Client: How does my starting design, a 91-residue minibinder, sit on its target, a bacterial DUF5615 domain-containing protein?

Target: MKFWIDAQLPPLLAEWLFAQFNVEAFSLRALGLHDAADAVIFQAAQQQGVVLISKDSDFVELLSRYGPPPQLIWVTCGNVTNRQLQTVFDKTFAESLELLSAGQAMVEIG

Starting design: NKRRRRKIRKARRKFKKKYKKVKKEVKSKKDKRILRALRRFFNRKVKLLKKTKPGKKRVLVMPAALFGIISPALLGLLRLDLKLFQEVRNN

Consultant: The binder's strand, Arg58 to Val61, and the adjoining Met62 pair through backbone hydrogen bonds with the target strand from Met106 to Gly110. The following loop lies against target Ser64, and the binder's third helix covers target Trp74 and Thr76. All structures and binding effects here, however plausible, are computed rather than measured.

Client: With that as the reference, what does R58Y/F67A do? Arg58 pairs with the backbone of target Gly110, while Phe67 in the loop rests on target Leu63, Gly67, Pro68 and Ala105.

Consultant: Predicted binding is about the same, so the reference stays. Tyr58 keeps the pairing, lies along target Glu108 to Gly110 and hydrogen-bonds to Thr76 and Glu108, while Ala67 only grazes the target. A gain and a loss may cancel.

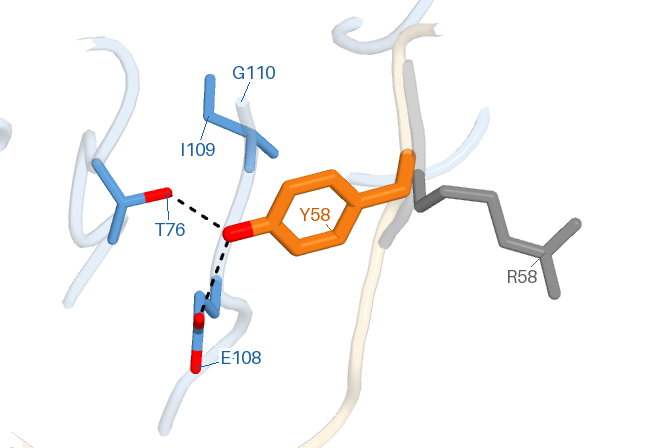
R58Y, with the old side chain gray, the new one orange, and target Thr76, Glu108, Ile109 and Gly110 blue. These views use one predicted model apiece and draw its polar contacts as dashes; only those that persist from model to model count as bonds in the text.

Client: And R58Y/R89N? Arg89, in the third helix, forms a salt bridge with target Glu108 and hydrogen bonds with Thr76 and Gly110.

Consultant: Predicted binding is stronger, and this becomes the reference. Tyr58 makes the same new contacts, and Asn89 hydrogen-bonds to target Thr76, including its backbone. The shorter asparagine may leave room for the ring, though neither edit can be credited alone.

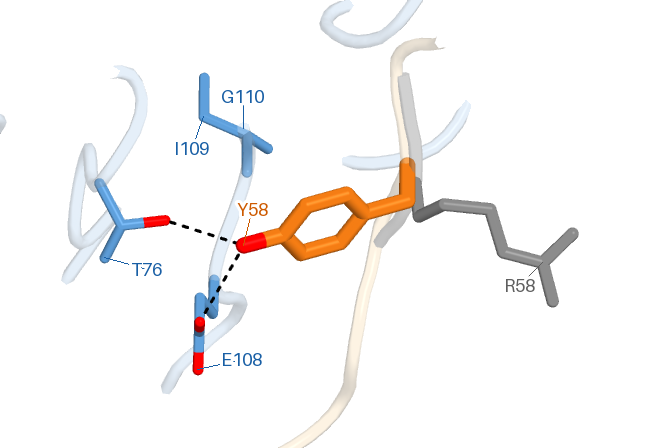
R58Y beside target Thr76 and Glu108 to Gly110.

Client: What about Y58E/L66A? It replaces that tyrosine and a loop leucine whose backbone bonds to target Ser64.

Consultant: This variant is expected to be a far weaker binder. No reliable placement emerges, so there are no contacts to read. Glutamate near target Glu108 could be repelled, but L66A may contribute too.

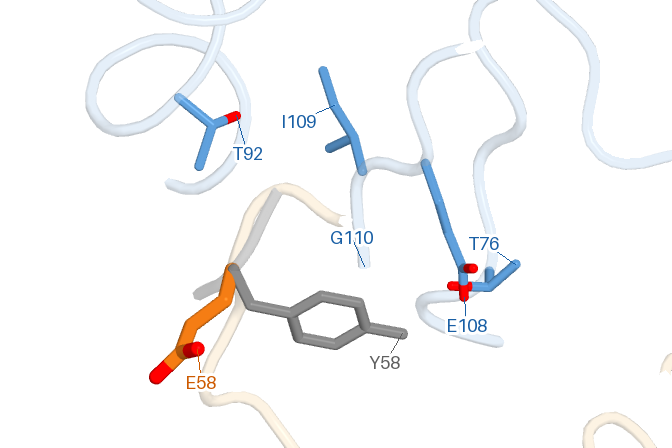
Y58E with target Thr76, Glu108 and Gly110.

Client: Val59, on the strand, sits against target Thr92, Glu95, Val107 and Ile109. How does V59K fare?

Consultant: Predicted affinity is far lower, and the bound arrangement is uncertain. Despite the nearby target Glu95, this partly nonpolar site probably cannot accommodate a long, charged side chain.

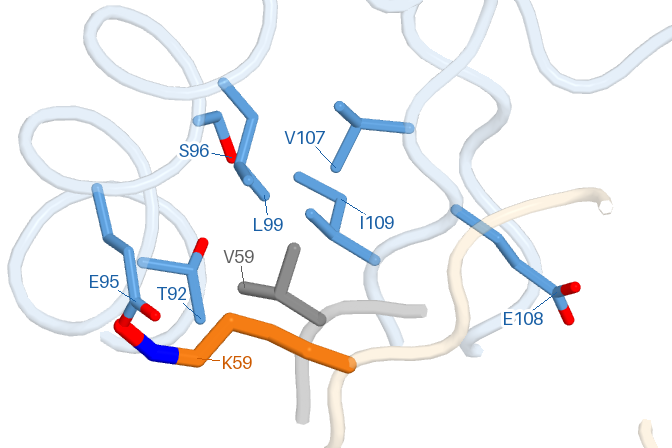
V59K among target Thr92, Glu95, Val107 and Ile109.

Client: K57P/I70K changes two loop residues. Lys57 touches target Val88, Lys91 and Gly110, while Ile70 has no lasting contact. What happens?

Consultant: Predicted binding is much stronger, making this the reference. Pro57 rests on target Val88 and Lys91, and Lys70 stays off the interface. Proline may stiffen the entry to the strand and remove repulsion from target Lys91, but its effect is not separated from that of I70K.

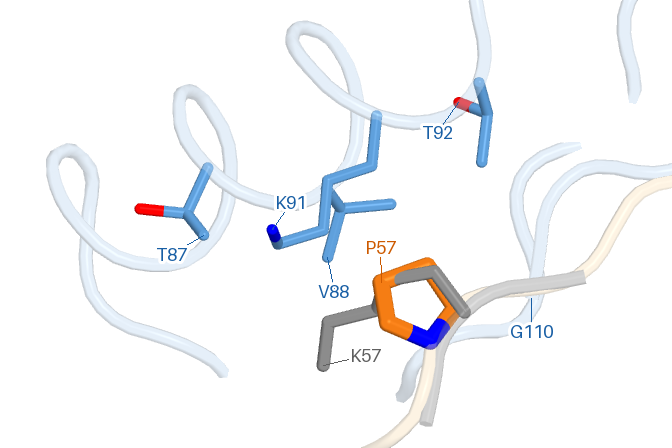
K57P near target Val88, Lys91 and Thr92.

Client: Phe85, in the third helix, initially lies on target Trp74, Thr76 and Glu108, but has no consistent contact in this reference. What does F85S do?

Consultant: It gives much higher predicted affinity and is carried forward. Ser85 fits against target Trp74 and Thr76 and hydrogen-bonds to Glu108, while binder Pro57 gains contact with target Thr92. A small hydroxyl side chain apparently suits this partly polar spot better than a bulky ring.

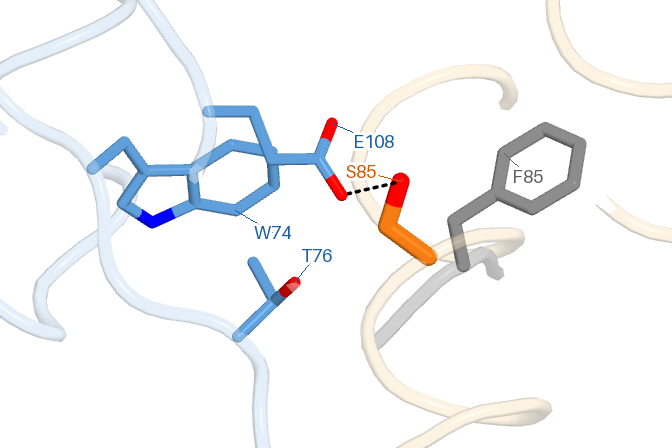
F85S facing target Trp74, Thr76 and Glu108.

Client: On the same helix, Leu82 touches target Ser57, Val60 and Trp74. What about L82I?

Consultant: Predicted binding is essentially unchanged, so leucine stays. Ile82 meets the same residues, suggesting that this patch accepts either nonpolar shape.

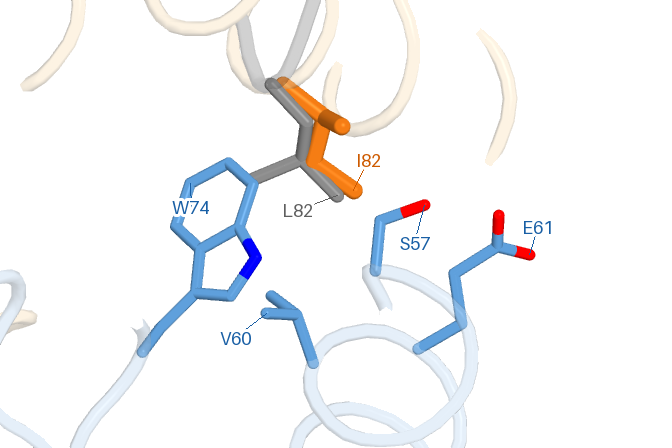
L82I against target Ser57, Val60 and Trp74.

Client: And Y58F/L78F? Tyr58 now lies on target Glu108 and Gly110 and hydrogen-bonds to Glu108. Leu78, in the third helix, just brushes target Ser64.

Consultant: The pair is expected to make a weaker binder. Phe58 keeps the packing but loses the bond to target Glu108, while Phe78 reaches target Val60 and Ser64. The missing hydroxyl is a plausible cause. So is crowding by Phe78, since binder Met62 and Leu82 lose some packing nearby.

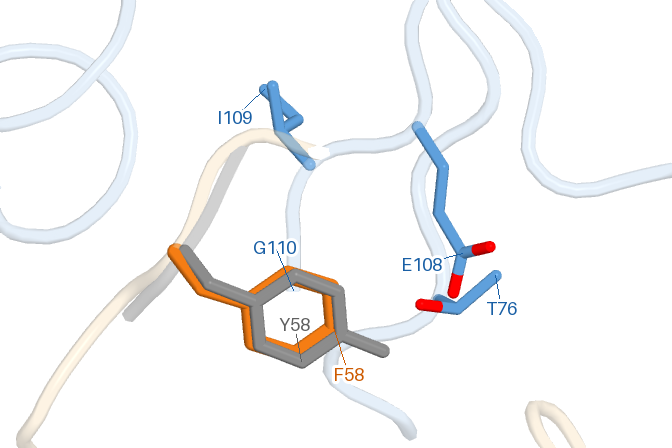
Y58F beside target Thr76, Glu108 and Gly110.

Client: Y58K/L75K replaces the same tyrosine, plus a third-helix leucine that currently has no stable contact. How does it compare?

Consultant: Predicted affinity is lower. Lys58 retains only the backbone pairing, with no salt bridge to target Glu108, and Lys75 comes close to target Arg65. Both the lost tyrosine contacts and repulsion between positive charges could matter.

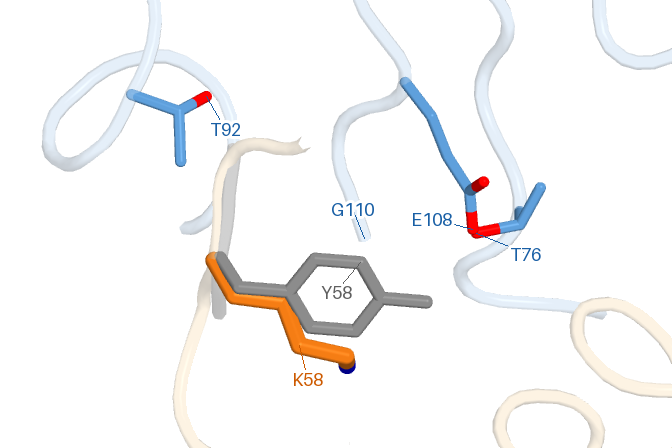
Y58K near target Thr76, Glu108 and Gly110.

Client: What of V59I, where valine currently touches target Thr92, Glu95 and Val107?

Consultant: Predicted binding holds level, and the reference keeps valine. Ile59 touches the same residues. Unlike lysine, it preserves the branched, nonpolar character that this site seems to need.

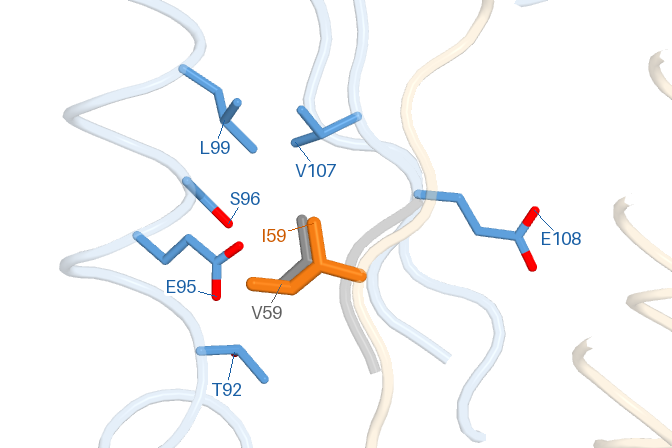
V59I among target Thr92, Glu95 and Val107.

Client: Gln86, in the third helix, leans on target Trp74. Does Q86M matter?

Consultant: There is little change in predicted affinity, and the edit is not kept. Met86 touches target Ser57 as well as Trp74, but binder Phe67 loses contact with target Ser64. An added contact need not bring a net gain.

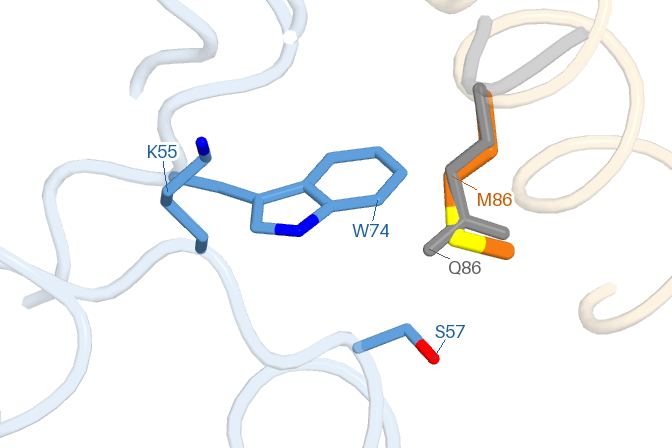
Q86M with target Lys55, Ser57 and Trp74.

Client: How about N1S/L60F? Asn1, at the binder's tip, has no regular target partner, and Leu60 pairs with the backbone of target Glu108.

Consultant: It is expected to bind about as well as the reference, which stays. Ser1 remains unengaged, and Phe60 keeps the backbone bond, which requires no particular side chain.

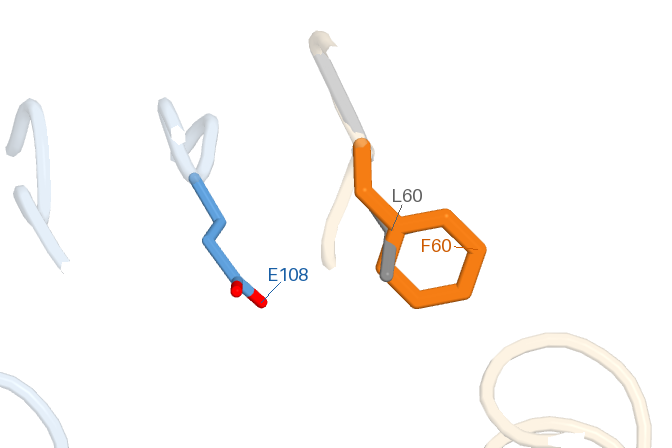
L60F beside target Glu108.

Client: Neither Lys70 in the loop nor Leu75 in the third helix holds on to the target. What does K70G/L75V do?

Consultant: Predicted binding is similar, so neither edit is adopted. Gly70 makes no lasting contact, and Val75 only skims target Glu61. Lys70 seems dispensable, which hints that proline matters more in K57P/I70K.

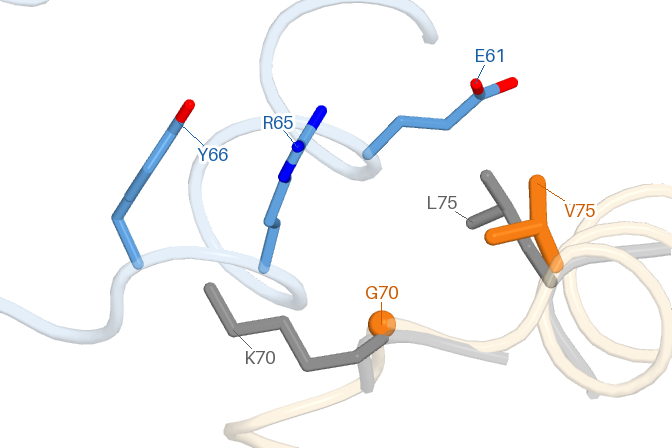
K70G/L75V with target Glu61, Arg65 and Tyr66.

Client: And V59I/N89Q? Val59 sits on target Thr92, Glu95 and Val107, while Asn89 touches and hydrogen-bonds to target Thr76.

Consultant: Predicted affinity hardly moves, and the reference stands. Ile59 keeps its neighbours, while Gln89 touches target Thr76 without the hydrogen bonds. New bonds from binder Tyr58 to target Thr76 and binder Gln86 to target Ser57 might compensate.

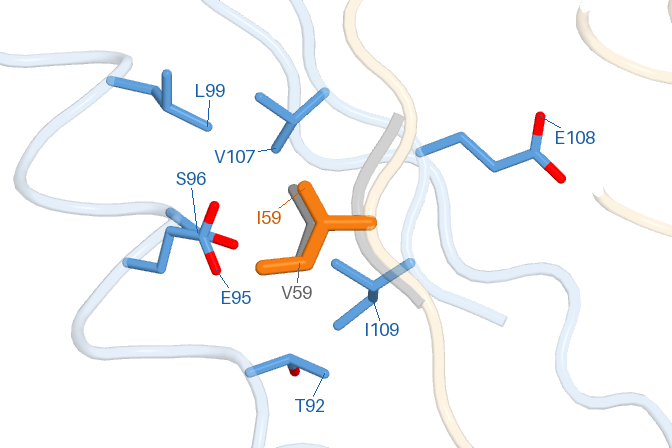
V59I near target Thr92, Glu95, Val107 and Ile109.

Client: What if N89Q alone alters that contact with target Thr76?

Consultant: Predicted binding is again comparable, so asparagine remains. Gln89 rests on target Thr76 and makes a backbone bond with Gly78. Asparagine's particular hydrogen bonds appear replaceable.

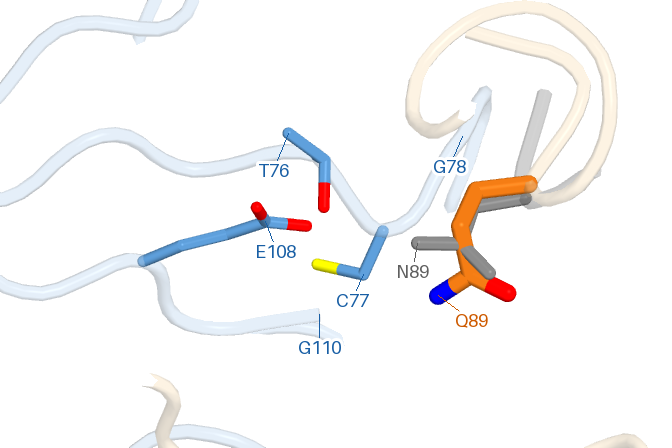
N89Q beside target Thr76, Cys77 and Gly78.

Client: L60F/Q86N changes the strand residue paired with target Glu108 and the helix residue on target Trp74. What follows?

Consultant: The variant is expected to be neither a stronger nor a weaker binder, and is set aside. Phe60 preserves the pairing, while the shorter Asn86 scarcely reaches target Trp74 and Thr76. Close packing at binder position 86 probably contributes little.

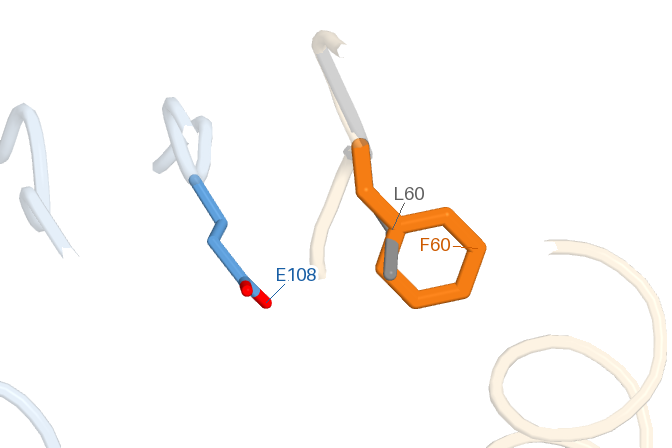
L60F next to target Glu108.

Client: And L60F by itself, at that backbone pairing with target Glu108?

Consultant: Predicted affinity stays about level, leaving the reference in place. The backbone bond persists, and the ring finds no additional contact, which likely explains the tie.

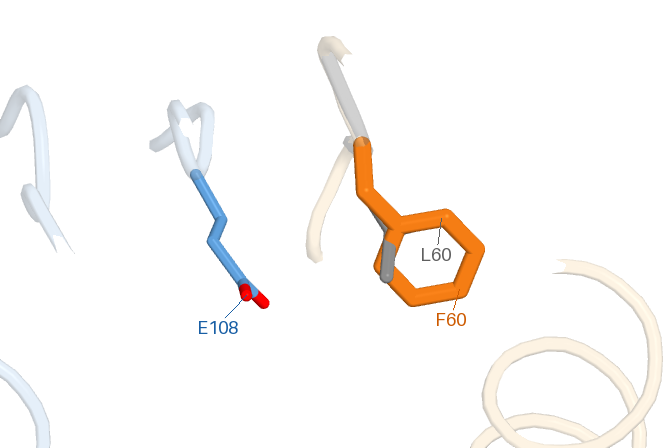
L60F and target Glu108.

Client: Which design comes out best overall?

Consultant: The one carrying K57P/R58Y/I70K/F85S/R89N. Its predicted binding is far stronger than the starting design's, and its interface is modelled with confidence.

Its sequence: NKRRRRKIRKARRKFKKKYKKVKKEVKSKKDKRILRALRRFFNRKVKLLKKTKPGKPYVLVMPAALFGIKSPALLGLLRLDLKLSQEVNNN

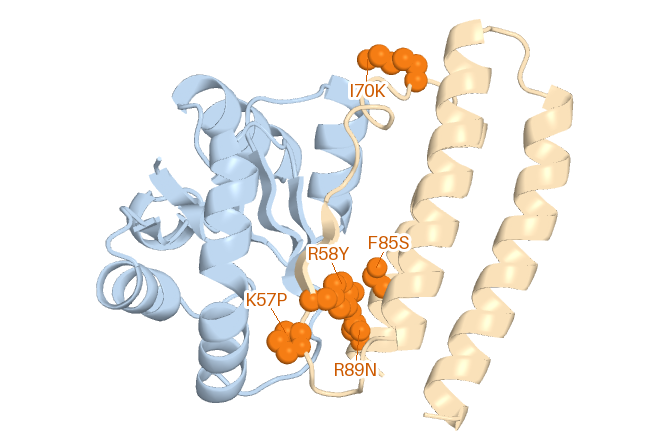
The whole final complex, with the target pale blue, the binder pale orange and side chains that differ from the start as orange spheres.

Client: So what does this target want from a binder?

Consultant: The predictions favor a strand paired with target Met106 to Gly110, probably entered through proline at binder position 57. They favor tyrosine at 58, offering both a ring and a hydroxyl to target Glu108, and valine or isoleucine at 59. In the third helix they favor leucine or isoleucine at 82, a small polar serine at 85, and asparagine or glutamine at 89 against target Thr76.

Binder Val61, Met62 and Phe67 supply nonpolar packing, though no variant isolates their value. Positions 60 and 86 tolerate the replacements tried. The predictions argue against lysine at 59 and a bulky ring at 85. On the less certain evidence of paired edits, they also discourage placing a charge or removing the hydroxyl at 58, and adding positive charge at 75, near target Arg65.